Scientist: The target is the thiamine biosynthesis protein ThiS from Moraxellaceae.

Target sequence: MKQVTLNGQPTQSDHSTVFELLNAHGLTQGRFAVEIDEMLVPKSRLTLTELKDGMSIEVVQAVGGG

Starting minibinder: QRREIRERAQRHARAAVRLVRKNARLMTDDEQDAILEMVDELLDLVPNPPSPPLPPLEPALYYYQRRINRIMRAVRRRARALQ

Predicted starting complex, target first:
Amino acid sequence: MKQVTLNGQPTQSDHSTVFELLNAHGLTQGRFAVEIDEMLVPKSRLTLTELKDGMSIEVVQAVGGG
Amino acid sequence: QRREIRERAQRHARAAVRLVRKNARLMTDDEQDAILEMVDELLDLVPNPPSPPLPPLEPALYYYQRRINRIMRAVRRRARALQ
Repeated sequence: MKQVTLNGQPTQSDHSTVFELLNAHGLTQGRFAVEIDEMLVPKSRLTLTELKDGMSIEVVQAVGGG
Repeated sequence: QRREIRERAQRHARAAVRLVRKNARLMTDDEQDAILEMVDELLDLVPNPPSPPLPPLEPALYYYQRRINRIMRAVRRRARALQ
């Protein structure tokens, strides 16, 4: 089980990729951007990006009211 | 150099995302979406894999910066209107 930070919240996960983690948290809808350890990762690479212990993941979504 | 181009794209894209994060409450949904769409386009200019040659980075950066500046002028006007 990996321990990461998602949008500033300590989060534990067994997901294999960053995309799976974000999708499980409802963060993959619409237009969004993802920073992993202060580096932006293109959406096309998220399914190829291994989730690793200690990652800091920040998601910015274009949502006006949810 | 591809490495140098990638680093410049990262810096510009991160700056744009920071503007959205810091000013989201003063942006419309369309403005936020437009900036994040431009971020995606910019990050994809250095593809994996590369093929065919992408447009030069400089014209893209100029285009995106003009559009972002227009949005940020509107944001600043809205911020002043709240005072």

Colleague: All structures and binding outcomes here are computed predictions, not measurements.

Scientist: What does Q10K do in the binder's first helix?

Colleague: It makes binding less likely, by the model. Gln10 lies against the target's Met39 and Leu40 and hydrogen-bonds to the Leu40 backbone. Lysine holds neither residue, so the starting design remains the parent sequence.

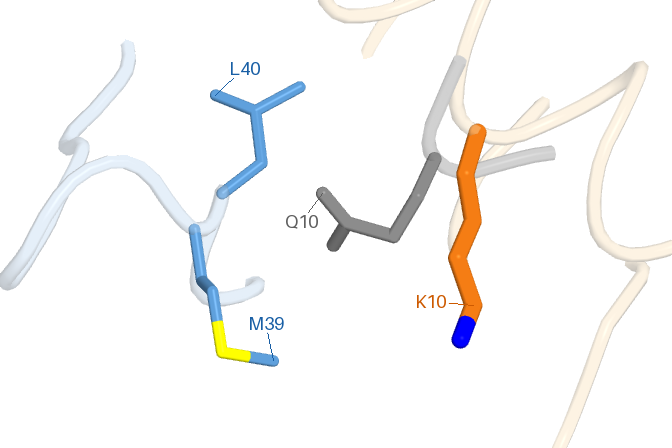
Q10K near target Met39 and Leu40, with the old side chain gray, the new one orange and target residues blue. Dashes in these pictures mark polar contacts in a single prediction; the text follows the consensus of the predictions, so the two can differ.

Scientist: And Q10L?

Colleague: Predicted binding hardly moves, and the parent sequence stays. Leucine also loses the glutamine's contacts, but binder Val17 gains packing on target Ala33, and binder Arg18 pairs with target Glu35. Those gains may compensate.

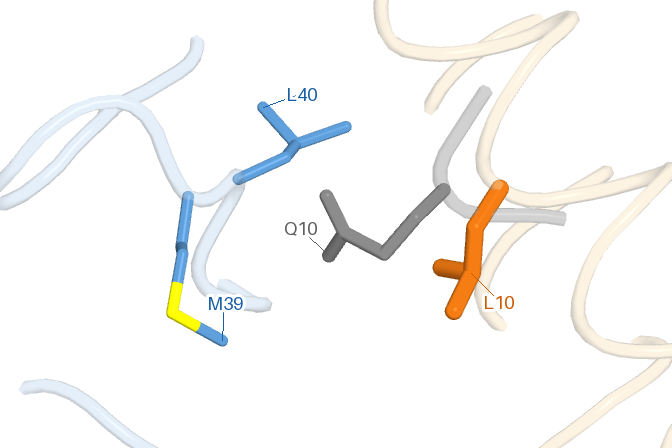
Q10L beside target Met39 and Leu40.

Scientist: How about E37Q, in the second helix?

Colleague: The model finds it about as likely to bind, so it isn't kept. Glutamine still rests against target Arg31 and adds a hydrogen bond, suggesting that a negative charge is optional here.

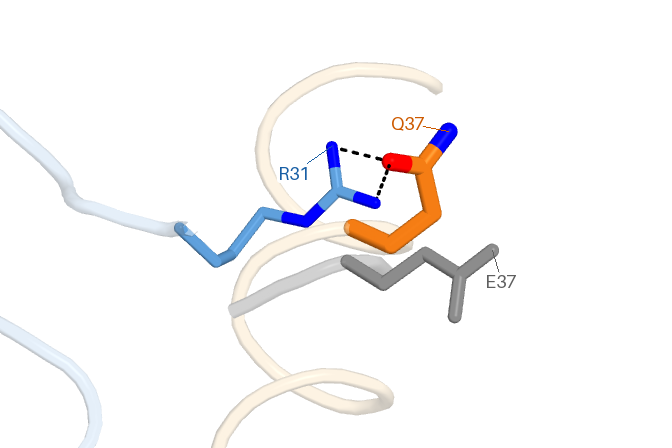
E37Q beside target Arg31.

Scientist: What about Q10G, D40A and N48L together?

Colleague: That design is far less likely to bind, by the model, and cannot be placed reliably. The changes remove Gln10's side chain, Asp40's salt bridge to target Lys43, and a loop asparagine grazing target Arg45. Their individual costs can't be separated.

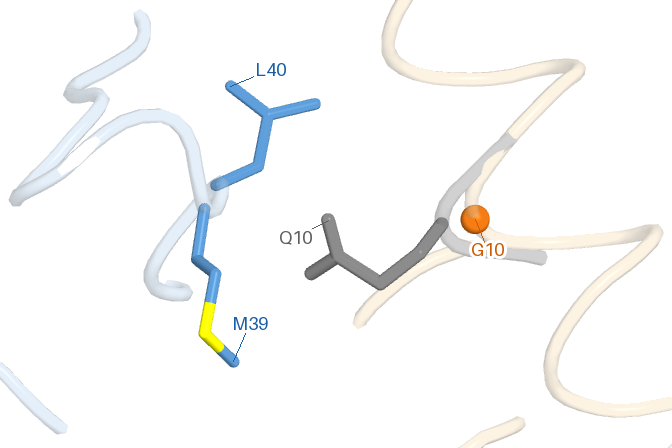
Q10G with target Met39 and Leu40.

Scientist: What happens with D33W?

Colleague: The predicted chance of binding is much the same, and the parent sequence stands. Asp33 forms a salt bridge with target Arg31. Tryptophan instead spreads across target Gly30, Arg31, Ala62 and Val63, apparently an even trade.

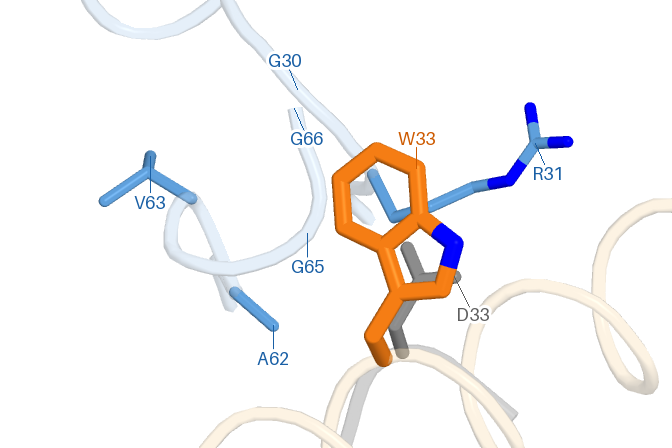
D33W among target Gly30, Arg31, Ala62, Val63, Gly65 and Gly66.

Scientist: And A13S with V17L?

Colleague: Binding becomes less likely in the model, with no dependable placement. In the parent sequence, Ala13 brushes target Leu40, while Val17 sits against Leu40 and Val60. A polar serine or a longer leucine could disturb this hydrophobic patch, but the trial doesn't say which.

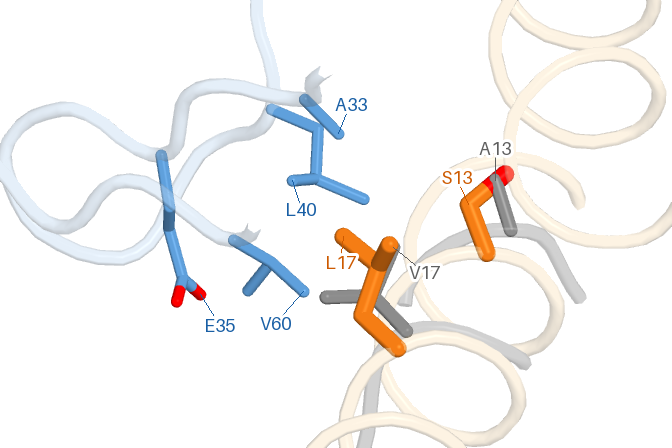
A13S and V17L near target Ala33, Glu35, Leu40 and Val60.

Scientist: What does S51P do?

Colleague: By the model, it is less likely to bind, and its position on the target is uncertain. Ser51 is in a binder loop with no lasting target contact, so contacts don't explain this. Proline might restrict the loop unfavorably.

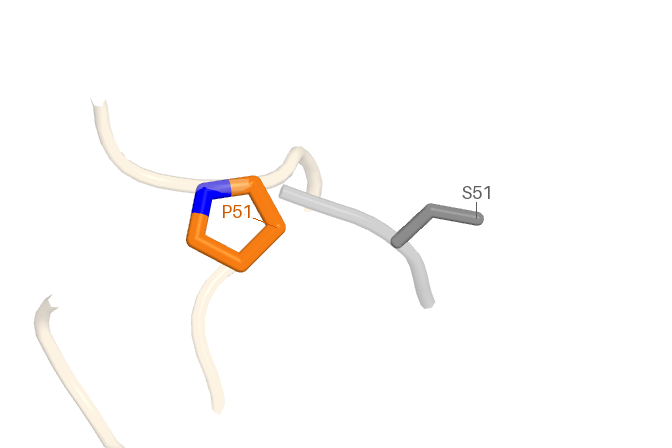
S51P, with the variant laid onto the earlier design's pose and no target residue close enough to draw.

Scientist: How does Q32E fare?

Colleague: It leaves predicted binding about level and isn't adopted. Glutamate keeps the contact with target Ala62 and adds a hydrogen bond to the target's Val63 backbone. Meanwhile binder Asp29 lets go of target Gly64, perhaps offsetting that.

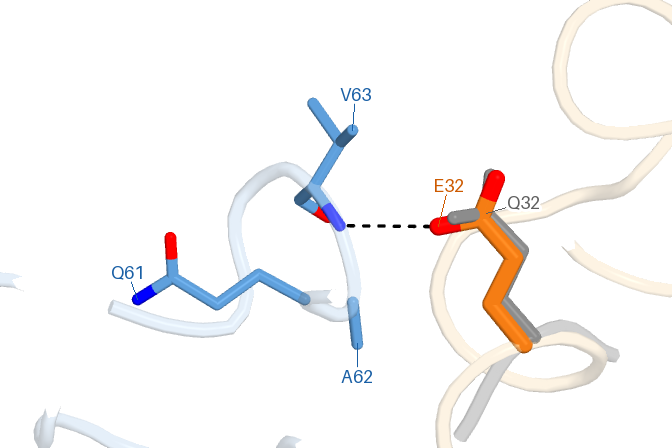
Q32E near target Gln61, Ala62 and Val63.

Scientist: And N48K, in the loop after the second helix?

Colleague: It is neither more nor less likely to bind, by the model. Lysine lies along target Arg45, which asparagine only grazes, but sharing a positive charge may limit the benefit. The parent sequence is unchanged.

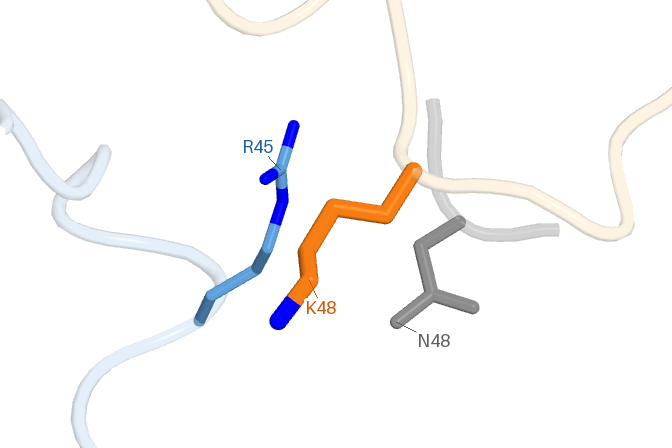
N48K beside target Arg45, with the old binder laid onto the new pose.

Scientist: What about V20A?

Colleague: The model makes it less likely to bind. Val20 lightly touches target Val60, and alanine loses that contact. Valine may also support the binder's own helix packing.

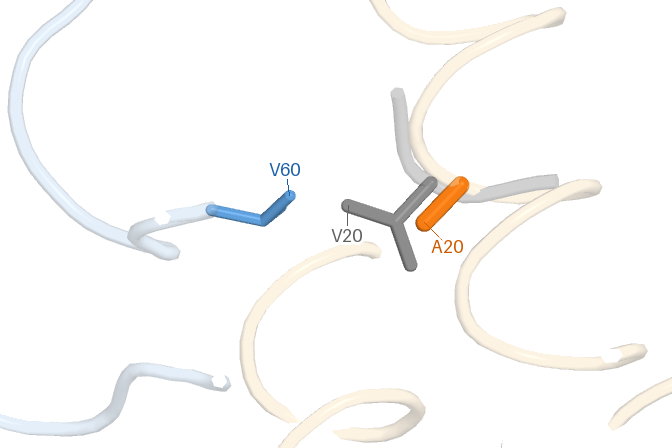
V20A near target Val60.

Scientist: What comes of L36I with D40S?

Colleague: Predicted binding is less likely than for the parent sequence. Leu36 spans target Arg31, Phe32, Val60, Gln61 and Ala62, whereas isoleucine, branching nearer the backbone, reaches only Arg31 and Phe32. Serine loses Asp40's salt bridge and scarcely reaches target Lys43. Either loss could be responsible.

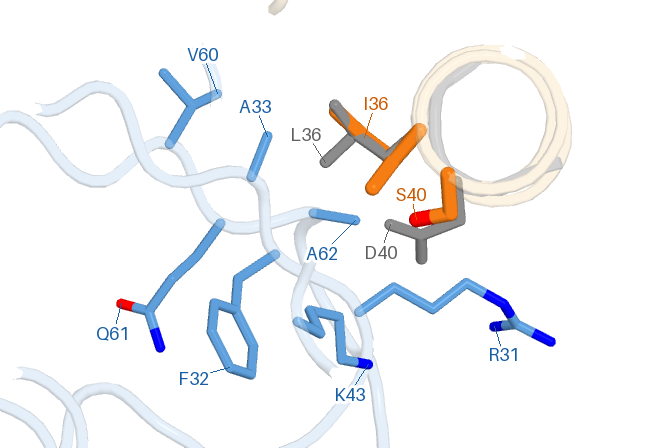
L36I and D40S with target Arg31, Phe32, Ala33, Lys43, Val60, Gln61 and Ala62.

Scientist: And E58A, in the binder's third helix?

Colleague: The model sees no real difference, so it isn't retained. Neither side chain holds the target. Some contacts shift elsewhere, including loss of binder Arg21's salt bridge to target Glu35, without evident cost.

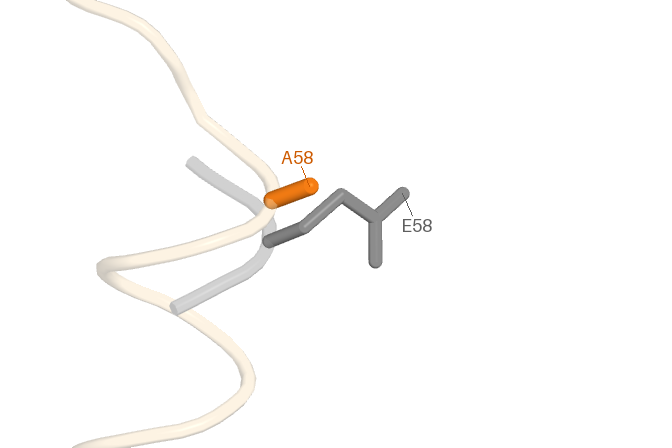
E58A, with no target residue close enough to draw.

Scientist: What does A13I do?

Colleague: It makes the design far less likely to bind, by the model, leaving no trustworthy complex. Ala13 just meets target Leu40, between binder Gln10 and Val17, which both rest on that residue. I infer that there is too little room for isoleucine.

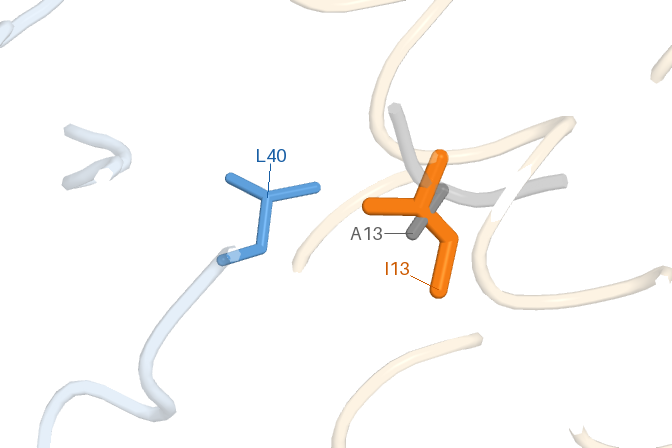
A13I beside target Leu40.

Scientist: How about D33A?

Colleague: This one is more likely to bind, by the model, and becomes the parent sequence. Alanine gives up the salt bridge but still touches target Arg31, and binder Asp40 gains a hydrogen bond to the target's Lys43 backbone. As with tryptophan, the charge looks dispensable. A small, helix-favoring residue may let this helix settle better.

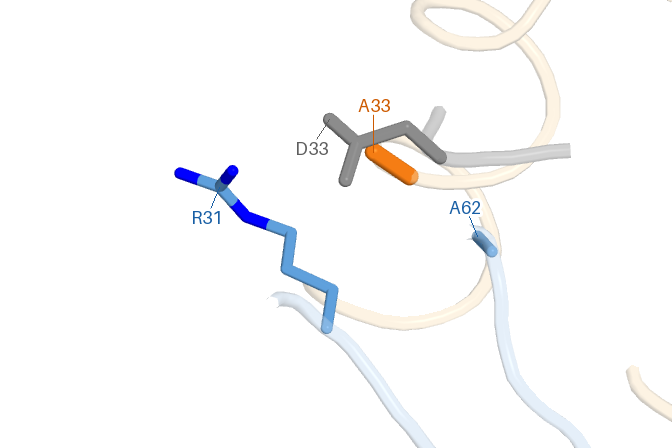
D33A near target Arg31 and Ala62.

Scientist: And R2L on that parent sequence?

Colleague: The modelled likelihood of binding is essentially unchanged, so Arg2 stays. Neither residue engages the target from this end of the first helix.

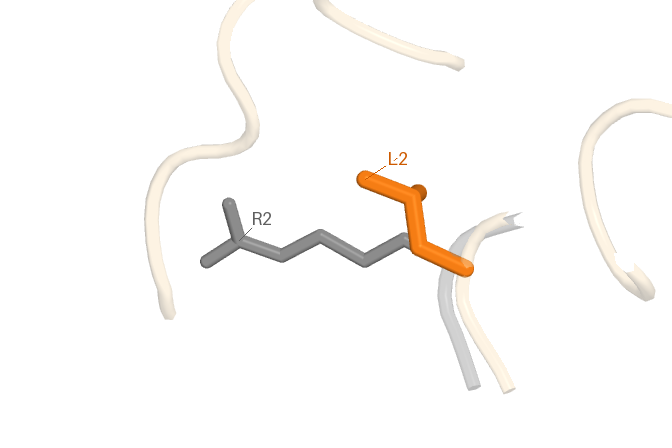
R2L, with no target residue close enough to draw.

Scientist: What about P47V?

Colleague: Binding is more likely in the model, and the change carries forward. Pro47, at the end of the second helix, has no stable target contact. Valine nestles against target Pro42 and Arg45, and its backbone hydrogen-bonds to Arg45. Binder Asn48 also gains hydrogen bonds to target Ser44 and Arg45. Replacing the rigid proline probably lets this segment fit the target's short helix.

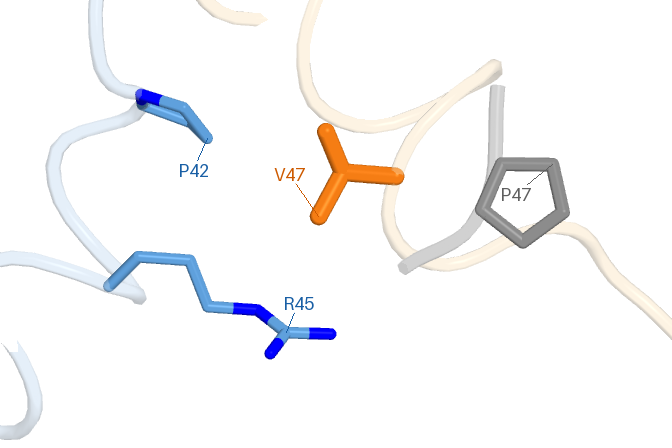
P47V with target Pro42 and Arg45.

Scientist: What happens with D29G, E37D and D40N together?

Colleague: The model rates the combination more likely to bind, making it the new parent sequence. Gly29 only skims target Ala62 through Gly64, where aspartate rested on Gly64. Asp37 preserves the salt bridge that Glu37 by now makes with target Arg31. Asn40 keeps the hydrogen bond to the target's Lys43 backbone and adds one to its Phe32 backbone. An amide can both donate and accept, which may suit this spot, but no change is tested alone.

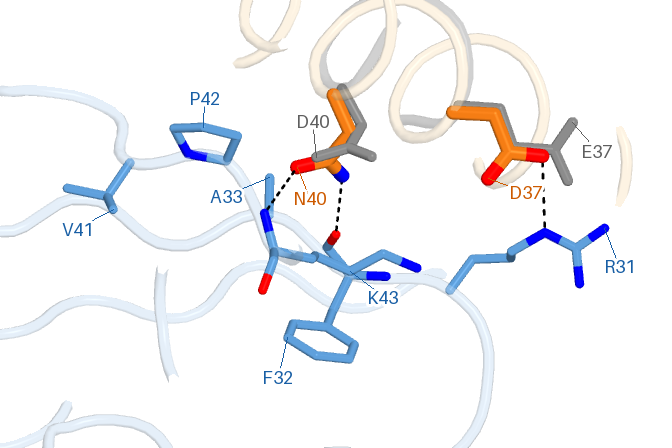
D40N and E37D near target Arg31, Phe32, Ala33, Val41, Pro42 and Lys43.

Scientist: And Q10M, G29M and V39I?

Colleague: Together they are less likely to bind, by the model, and are dropped. Met29 gains packing on target Val63 and Gly64. However, Met10 loses the hydrogen bond and only brushes target Leu40, while Ile39 loses valine's light touch on it. Binder Arg14 also loses its bonds to target Glu35 and the Glu38 backbone. The first helix seems to loosen, though no single change can be blamed.

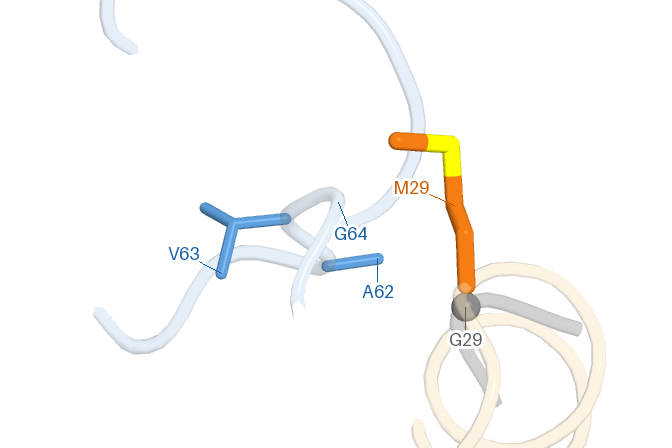
G29M beside target Ala62, Val63 and Gly64.

Scientist: What about Q1S with P56D?

Colleague: The pair makes binding more likely, by the model, and is kept. Neither position holds the target before or after. Binder Val47 regains contact with target Pro42, lost when Gly29, Asp37 and Asn40 came in, but the contacts don't explain how these changes help.

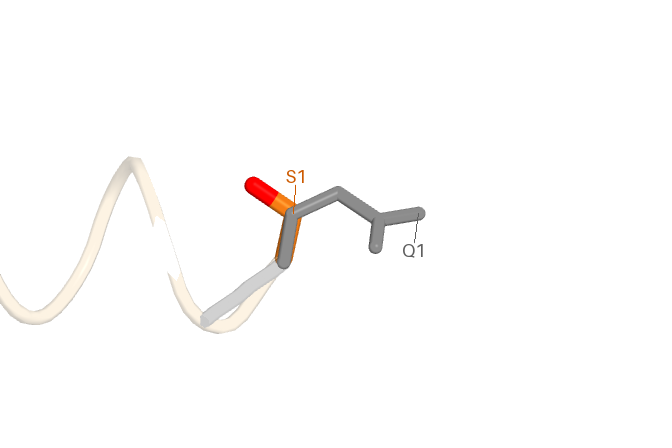
Q1S, with no target residue close enough to draw.

Scientist: Which design is best overall?

Colleague: That last one, carrying Q1S, D29G, D33A, E37D, D40N, P47V and P56D. By the model it is far more likely to bind than the start, and its interface is predicted with confidence.

Final sequence: SRREIRERAQRHARAAVRLVRKNARLMTGDEQAAILDMVNELLDLVVNPPSPPLPDLEPALYYYQRRINRIMRAVRRRARALQ

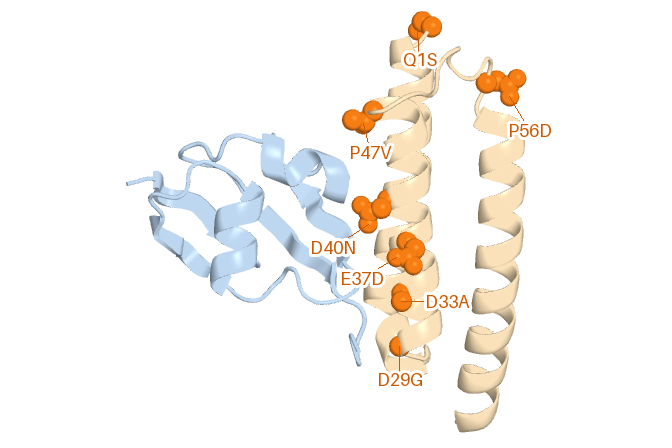
The final complex, with the target pale blue, the binder pale orange and side chains that differ from the start as orange spheres.

Scientist: So what does this target want from a binder?

Colleague: The predictions favor a snug hydrophobic center. Binder Val17, Leu36 and Leu43 between them cover target Phe32, Leu40, Pro42 and Val60, with a small Ala13 and a valine at position 20 alongside.

Around that center, they favor polar groups that reach the target's backbone: Gln10 to Leu40, Arg14 to Glu38, Gln32 to Val63, and Asn40 to Phe32 and Lys43. Binder Arg14 and Arg21 pair with target Glu35, while target Arg31 takes an acidic residue at binder position 37 and an alanine at 33. At the end of the second helix, binder Val47 and Asn48 engage target Pro42, Ser44 and Arg45.

They argue against bulk at binder position 13, lysine at 10, alanine at 20, and proline at 47 or 51. Changing Val17 or Leu36 also looks risky, though both are only tried alongside other changes.